Scientist: The target is the plasmid maintenance system killer protein from Deinococcus, possibly just one domain of it: MKFEFGSAIIKDIYEQGFSSRYARKFGPEVVKGFFKVMDRIDAAADEFDLAAFRGLNYKALQGNRSHQHSLRINDQWRVVVERQQAADGTWLLVVNIEDYH

The starting binder is this antibody Fv: VH: EVQLQESGPSLVKPSQTLSLTCSVTGDSITSDLWSWIRKFPGNKLEYMGYITVTGSTKYHPSLKSRISITRDTSKNQYYLQLNSVTTEDTATYYCASRDLDVWGAGTTVTVSS VL: DIVLTQSPATLSVTPGDSVSLSCRASQSVKMYLHWYQQKSHESPRLLIKYVPLLESGIPSRFSGSGSGTDFTLSINSVETEDFGMYFCQQSHRSRSTFGGGTKLEIK

The two are predicted to dock like this:
């Protein structure tokens, strides 16, 4: 499934990994979880495949955030994406790694 | 604990179809993505392809015309078919999770007259 | 395809020696480089997923380093159970590929 980055910070973590200065605030397990989520987005055929993957818990956020979807890293952290439409289907804009709070 | 086990013939004749089964225990095959890998004589590994949670497939481009990966969710099994085999398809075949953190024991298949 | 070149092809060592195994990629794979061990008559075992993170249960004598195109698996004080084949594998946005392997054998 196609994706791009809507955050320079998140893009830097994806591209630099543990060498990114932004990776320190998340720690190694959250960054590893982010890589696993990104690998699963890349491997997925479409968003229905993401939705069927129980471990990701792919779902729309509620309220004024209903334009965003989340994918689970662990019990505390999630990846936030925004669905984008193109002629050849839906792709994902990856915008954040956030704590559930 | 997730366990994978390959089964199928050890000898296949050239031009025939190679058919293998992966039996998965300890988890549902609908909870992950599943792959086939092969190891040639000389220890070269090739990632053959995988099947997604919804049953969509992705294949190695050189195999795309000959390969099929399918599943039966009621048996918790997924399958490899490789058509029109040659002696170059002689290898040890592994089933594994897409992330390659869980592997089957492997099954050796010889393609010979 | 991204080609992974492992060197040397064979390392002959005595238990207690420390060794380094090289994996070089034909183009950058960022941190999406993984390491596997395969002993005779066994399936591959994941050692490192996303360099440098060791998998749970892997002894601390194993470590991974590098990024981009040049990666190293290090084993401090090789034990008799460490002999076997070692493979690198990449998963960066392209079709997954494996290195040719390094055989670690007793001298």
């Amino acid at each position: 499934m196609k994706f791009e980055f809507g955050s320079a910070i998140i893009k830097d973590i994806y591209e630099q990994g543990f060498s990114s200065r932004y990776a320190r605030k998340f720690g190694p397990e959250v960054v590893k979880g982010f890589f696993k989520v990104m690998d699963r987005i890349d491997a997925a055929a479409d968003e229905f495949d993401l939705a069927a993957f129980r471990g990701l818990n792919y779902k729309a956020l509620q309220g004024n955030r209903s334009h965003q979807h989340s994918l689970r890293i662990n019990d505390q952290w999630r990846v936030v994406v925004e669905r984008q439409q193109a002629a050849d289907g839906t792709w994902l804009l990856v915008v954040n790694i956030e704590d559930y709070h | 604990e997730v366990q994978l086990q390959e089964s199928g013939p050890s000898l296949v004749k050239p031009s025939q179809t190679l058919s293998l089964t992966c039996s998965v225990t300890g988890d549902s095959i609908t909870s992950d993505l599943w792959s086939w890998i092969r190891k040639f004589p000389g220890n070269k590994l090739e990632y053959m392809g995988y099947i997604t949670v919804t049953g969509s497939t992705k294949y190695h481009p050189s195999l795309k015309s000959r390969i099929s990966i399918t599943r039966d969710t009621s048996k918790n099994q997924y399958y490899l078919q490789l058509n029109s085999v040659t002696t170059e398809d002689t290898a040890t075949y592994y089933c594994a999770s897409r992330d390659l953190d869980v592997w089957g024991a492997g099954t050796t298949v010889t393609v010979s007259s | 395809d991204i080609v992974l070149t492992q060197s040397p092809a064979t390392l002959s060592v005595t238990p207690g020696d420390s060794v380094s195994l090289s994996c070089r990629a034909s183009q950058s794979v960022k941190m999406y480089l993984h390491w596997y061990q395969q002993k005779s008559h066994e399936s591959p075992r994941l050692l490192i997923k996303y360099v440098p993170l060791l998998e749970s249960g892997i002894p601390s004598r194993f470590s991974g380093s590098g990024s981009g195109t040049d990666f190293t698996l290090s084993i401090n004080s090789v034990e008799t159970e460490d002999f076997g084949m070692y493979f690198c594998q990449q998963s960066h946005r392209s079709r997954s590929t494996f290195g040719g392997g390094t055989k670690l054998e007793i001298k």

Where does it sit?

Colleague: On a mostly helical surface. The light chain covers target Tyr14 to Phe18 and Lys32 to Asp39, while the heavy chain meets target Arg40, Ala43, Asp49, Ala52 and Phe53. Numbering runs sequentially along each chain, without an antibody scheme. All structures and interface outcomes here are computed, not measured.

Scientist: What does light K30F do?

Colleague: It comes out ahead in the prediction and becomes the running best. Old and new side chains in CDR-L1 both lie against target Glu15, and heavy Arg98 gains contact with target Ala43. Perhaps an uncharged surface covers the glutamate's carbon stem better than a flexible lysine.

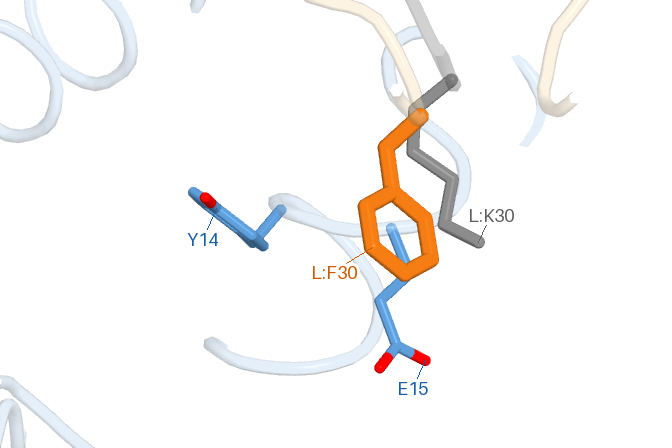
Light K30F near target Tyr14 and Glu15, with the old side chain gray, the new one orange and target residues blue. These views use one predicted model apiece and draw its polar contacts as dashes; a bond that most other predictions lack is treated as absent in the text.

Scientist: And heavy R98Y on top of that?

Colleague: The prediction puts it ahead, so it is carried forward. This CDR-H3 position gives up a salt bridge to target Asp39 but still touches target Ala43. Heavy Asp99 now pairs with target Lys36, and light Lys49 reaches target Lys32, though two other packing contacts go. Removing a positive charge near target Lys36 and Arg40 may outweigh the lost bridge.

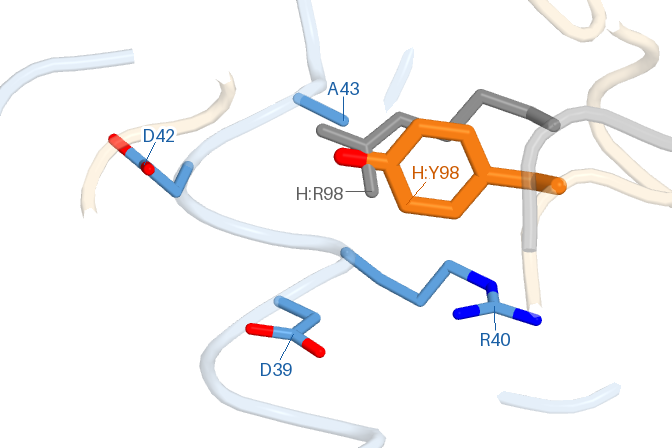
Heavy R98Y with target Asp39, Arg40, Asp42 and Ala43.

Scientist: What about heavy S31Q + heavy Y50W + light R93L?

Colleague: That variant comes out behind. Heavy Gln31 reaches target Arg54, and heavy Trp50 preserves the tyrosine's hydrogen bond to the target Ala43 backbone. But light position 93 loses its backbone hydrogen bond to target Asp42, and heavy Asp99 parts from target Lys36. Those losses may matter, though no single substitution can be blamed.

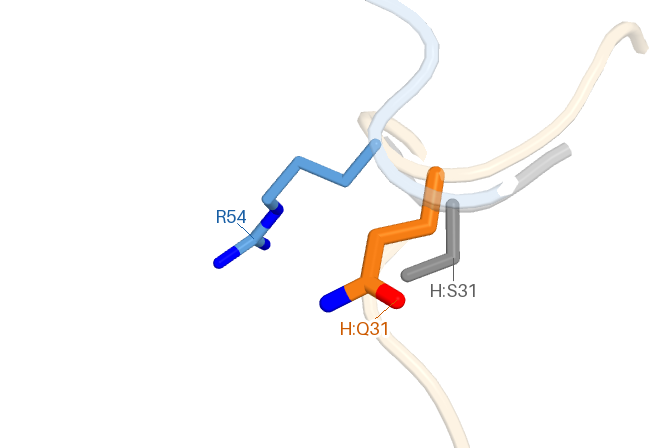
Heavy S31Q beside target Arg54.

Scientist: How does heavy T54L + light F30L + light Y50K fare?

Colleague: About level, so the running best stays. Heavy Leu54 trades a side-chain hydrogen bond to target Asp49 for contact with target Phe48 and Ala52. Light Leu30 still meets target Glu15. Light Lys50 forms a salt bridge with target Asp39 but covers less of that helix. Gains and losses may cancel.

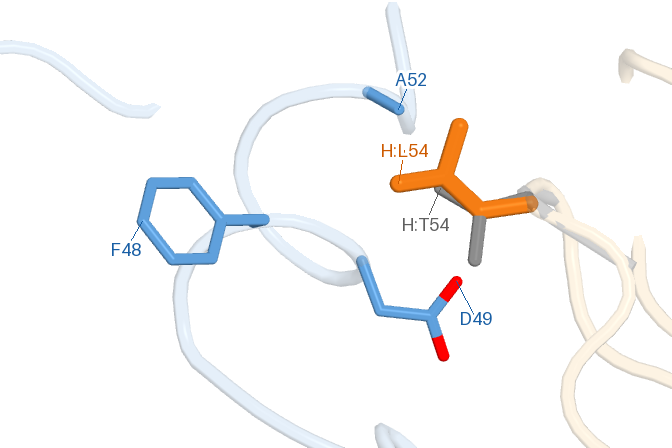
Heavy T54L among target Phe48, Asp49 and Ala52.

Scientist: Light S94A?

Colleague: The prediction hardly moves. Without its hydroxyl, this CDR-L3 residue loses hydrogen bonds to target Asp42 and Ala43, keeping just the one from its own backbone to Asp42. A new bond from light Ser91 to target Asp39 may compensate.

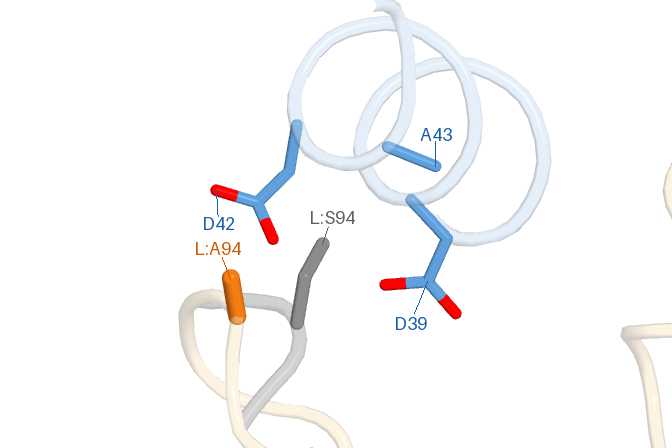
Light S94A near target Asp39, Asp42 and Ala43.

Scientist: What happens with heavy Y98H?

Colleague: It ties with the running best. The smaller ring only grazes target Asp39, Arg40 and Ala43, while heavy Leu33 moves against Ala43. Close packing from heavy position 98 therefore seems dispensable.

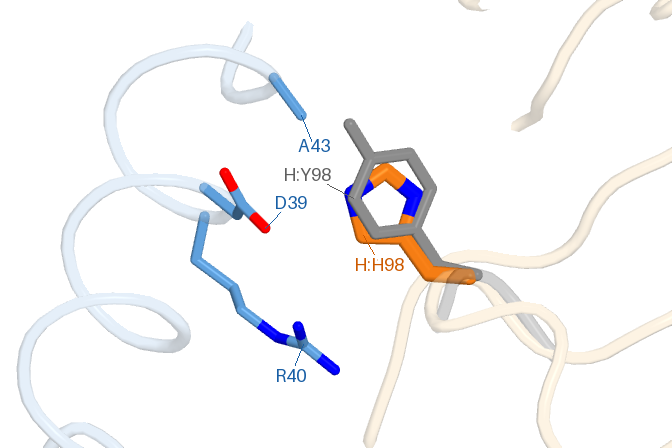
Heavy Y98H facing target Asp39, Arg40 and Ala43.

Scientist: And light F30Y?

Colleague: Neither ahead nor behind. Tyrosine rests on target Glu15 as phenylalanine does, and its hydroxyl finds no evident partner.

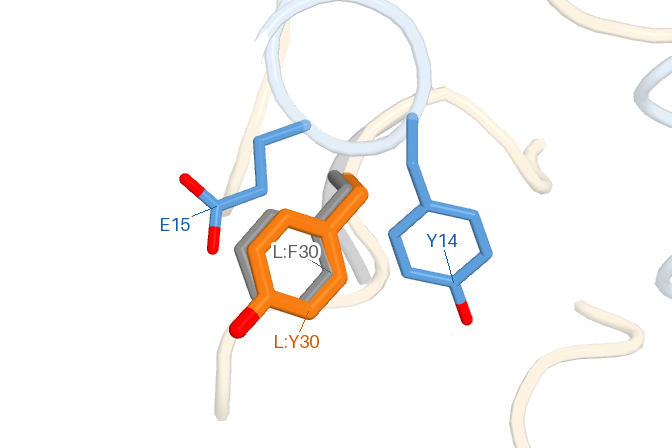
Light F30Y beside target Tyr14 and Glu15.

Scientist: What does heavy S31G change?

Colleague: It comes out about even. Serine in CDR-H1 only brushes target Phe53, whereas glycine makes a backbone-to-backbone hydrogen bond with target Arg54. Heavy Asp27 also pairs with that arginine, and light Lys49 leaves target Lys32. The added bonds bring no clear predicted benefit.

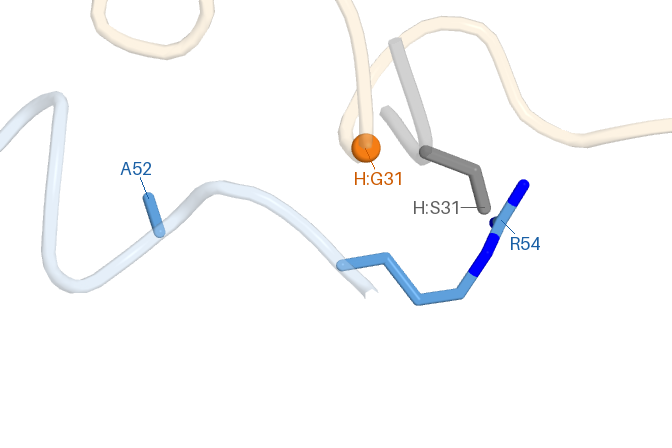
Heavy S31G near target Ala52 and Arg54.

Scientist: How about heavy S56T + light L53I + light E55D?

Colleague: This one falls behind in the prediction. Heavy Thr56 settles against target Ala45, and light Ile53 adds contact with target Phe18. However, light Asp55 loses the glutamate's salt bridge to target Lys32, plausibly because it is one carbon shorter. The heavy Asp99 bridge to target Lys36 also goes, so lost charge pairing is a likely cause.

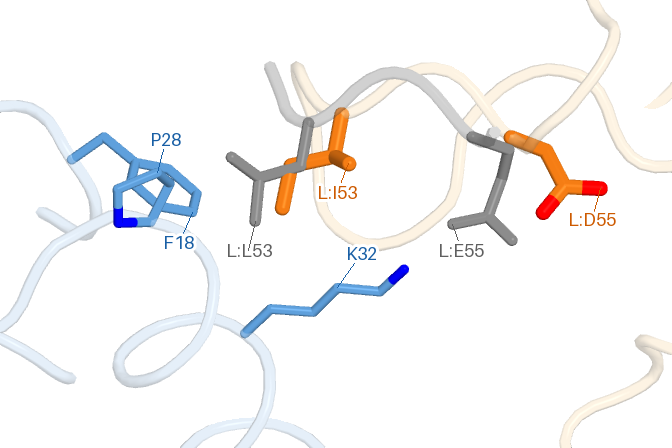
Light L53I + E55D with target Phe18, Pro28 and Lys32.

Scientist: And heavy Y98W + light L53R + light R93K?

Colleague: It comes out behind the running best. Heavy Trp98 spreads across target Asp39, Arg40 and Ala43. Light Arg53 leaves target Lys32 for Phe18, Pro28 and a salt bridge with Glu29. Yet light Lys93 lacks the backbone bond to target Asp42, and heavy Asp99 again loses target Lys36. The added contacts apparently cannot make up for that, though the substitutions are not separated.

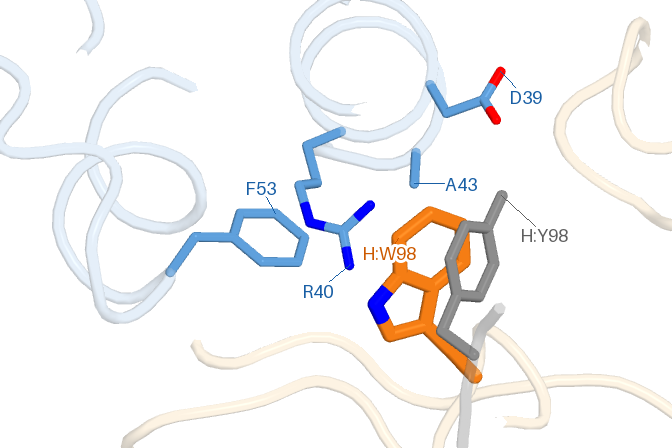
Heavy Y98W against target Asp39, Arg40, Ala43 and Phe53.

Scientist: What does light Y50F do?

Colleague: The predicted outcome is essentially unchanged. The CDR-L2 ring still lies across target Lys32, Phe35 and Lys36, but loses its hydrogen bond and packing with target Asp39. The hydroxyl seems to contribute little.

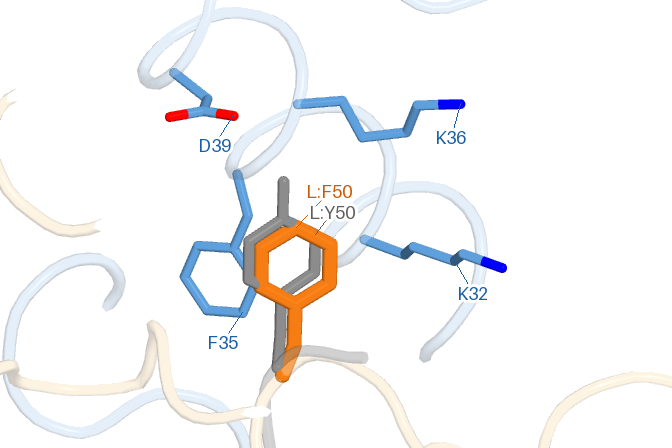
Light Y50F along target Lys32, Phe35, Lys36 and Asp39.

Scientist: And light Y50N?

Colleague: Level as well. Asparagine retains only the contact with target Phe35. Light Leu53 picks up target Phe18, but the contacts don't really explain why losing the ring costs so little.

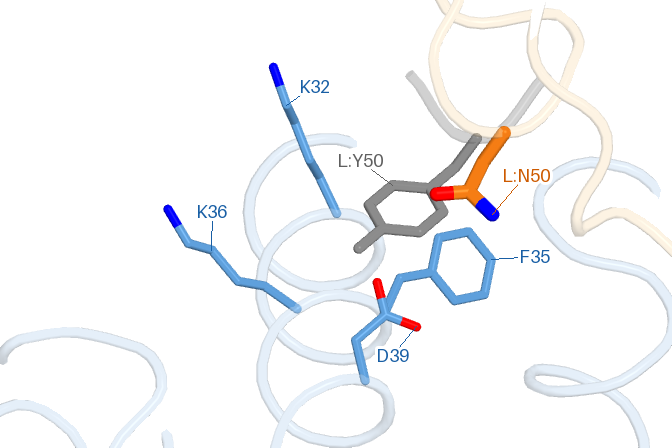
Light Y50N with target Lys32, Phe35, Lys36 and Asp39.

Scientist: What about light Y32K + P52Q + H92F?

Colleague: That variant comes out ahead in the prediction and becomes the running best. Light Tyr32 lies against target Tyr14, Phe35 and Asp39; its replacement keeps Tyr14 and forms a salt bridge with Asp39. Light Gln52 reaches target Phe18, where proline has no steady contact, and light Leu53 and Met31 gain target Phe18 and Gly17, respectively. Light Phe92 forfeits the histidine's hydrogen bond to target Tyr14. Charge pairing and better coverage of the Phe18 loop may both help, but the credit belongs to the set.

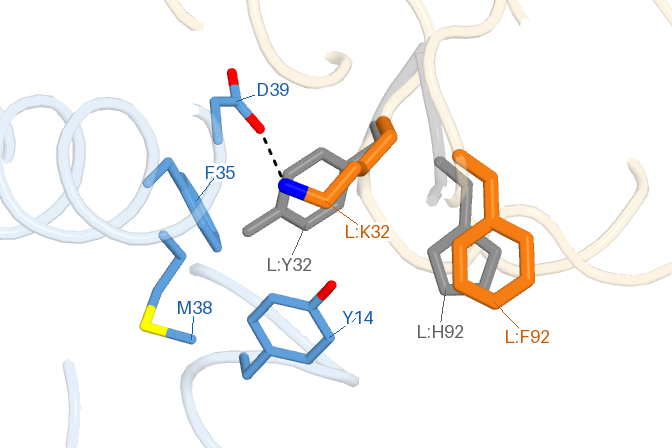
Light Y32K + H92F near target Tyr14, Phe35, Met38 and Asp39.

Scientist: From there, light F92V?

Colleague: No real difference emerges. Phenylalanine only skims target Tyr14 and Asp42, and valine just skims Asp42, so a ring here seems unnecessary.

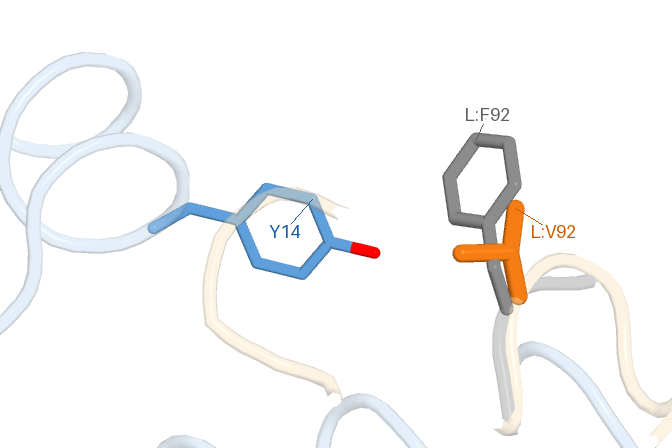
Light F92V beside target Tyr14.

Scientist: What does light Y50F do in this background?

Colleague: It draws level with the running best. The ring keeps target Lys32, Phe35, Lys36 and Asp39, losing only its hydrogen bond to Asp39, which again looks optional.

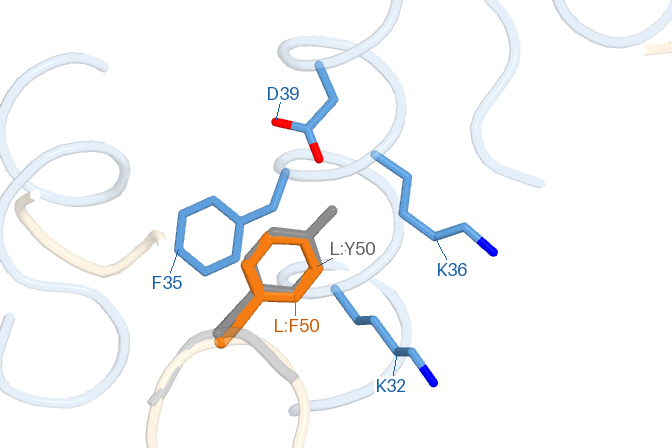
Light Y50F against target Lys32, Phe35, Lys36 and Asp39.

Scientist: And light Y50L?

Colleague: Also about even in the prediction. Leucine holds target Lys32 and Phe35 but releases Lys36 and Asp39, while light Lys32 gains a hydrogen bond to target Tyr14. Contact with target Phe35 is what every side chain tried here shares.

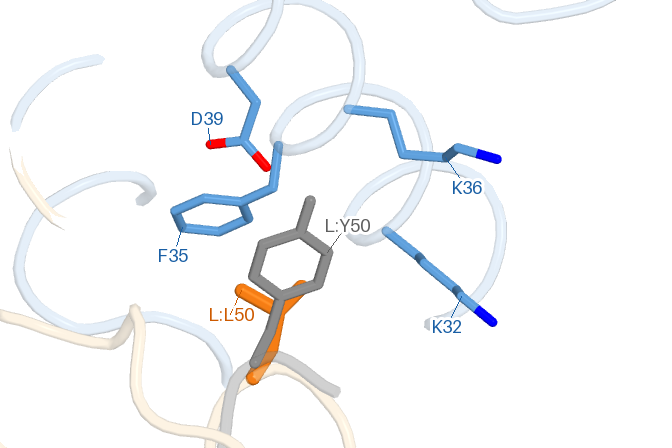
Light Y50L near target Lys32, Phe35, Lys36 and Asp39.

Scientist: How does heavy S56V + light K32F + light L53I fare?

Colleague: It comes out neither ahead nor behind. Heavy Val56 meets target Ala45, and light Ile53 keeps the leucine's contacts. Light Phe32 exchanges the salt bridge for packing against target Phe35 and Asp39, still touching Tyr14, while light Ser94 loses some hydrogen bonds. In this combination, at least, the lysine is replaceable.

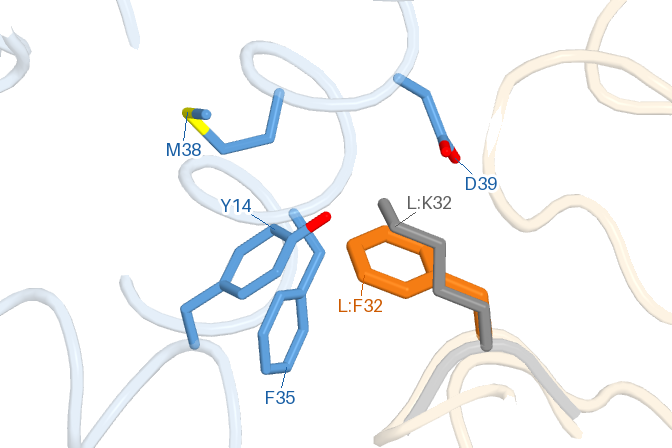
Light K32F with target Tyr14, Phe35, Met38 and Asp39.

Scientist: Which design is best overall?

Colleague: The one carrying heavy R98Y and light K30F + Y32K + P52Q + H92F. It comes out far ahead of the start in the prediction, with a confidently modelled interface: VH: EVQLQESGPSLVKPSQTLSLTCSVTGDSITSDLWSWIRKFPGNKLEYMGYITVTGSTKYHPSLKSRISITRDTSKNQYYLQLNSVTTEDTATYYCASYDLDVWGAGTTVTVSS VL: DIVLTQSPATLSVTPGDSVSLSCRASQSVFMKLHWYQQKSHESPRLLIKYVQLLESGIPSRFSGSGSGTDFTLSINSVETEDFGMYFCQQSFRSRSTFGGGTKLEIK

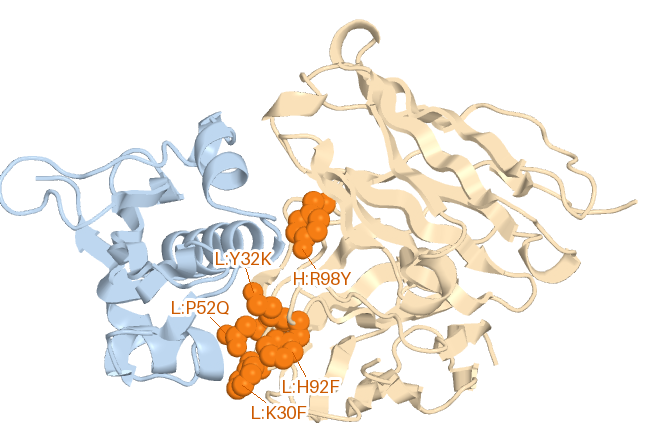
The whole final complex, with the target pale blue, the binder pale orange and side chains that differ from the start as orange spheres.

Scientist: So what does this target want from a binder?

Colleague: The predictions favor acidic partners for its basic residues: heavy Asp99 for target Lys36 and Arg40, and light Glu55 for target Lys32. They favor an uncharged side chain at light 30, over target Glu15, and tyrosine or histidine rather than arginine at heavy 98.

Light 32 can offer target Asp39 a lysine or, in the combination tried, an aromatic ring. Light Gln52 and Leu53 cover target Phe18, and light Met31 and a tolerant position 50 cover target Phe35. Heavy Thr52 and Thr54 hydrogen-bond to target Asp49, with hydrophobic heavy Leu33 and Val53 against target Phe53, though most of that patch is never varied.

The predictions argue against shortening light Glu55, replacing light Arg93 with its backbone bond to target Asp42, or disturbing the heavy Asp99 bridge to target Lys36. That bridge is missing from every variant that falls behind, but all of those combine substitutions, so these cautions remain inferences. Simply adding contacts around heavy 31 or 56 brings no predicted gain.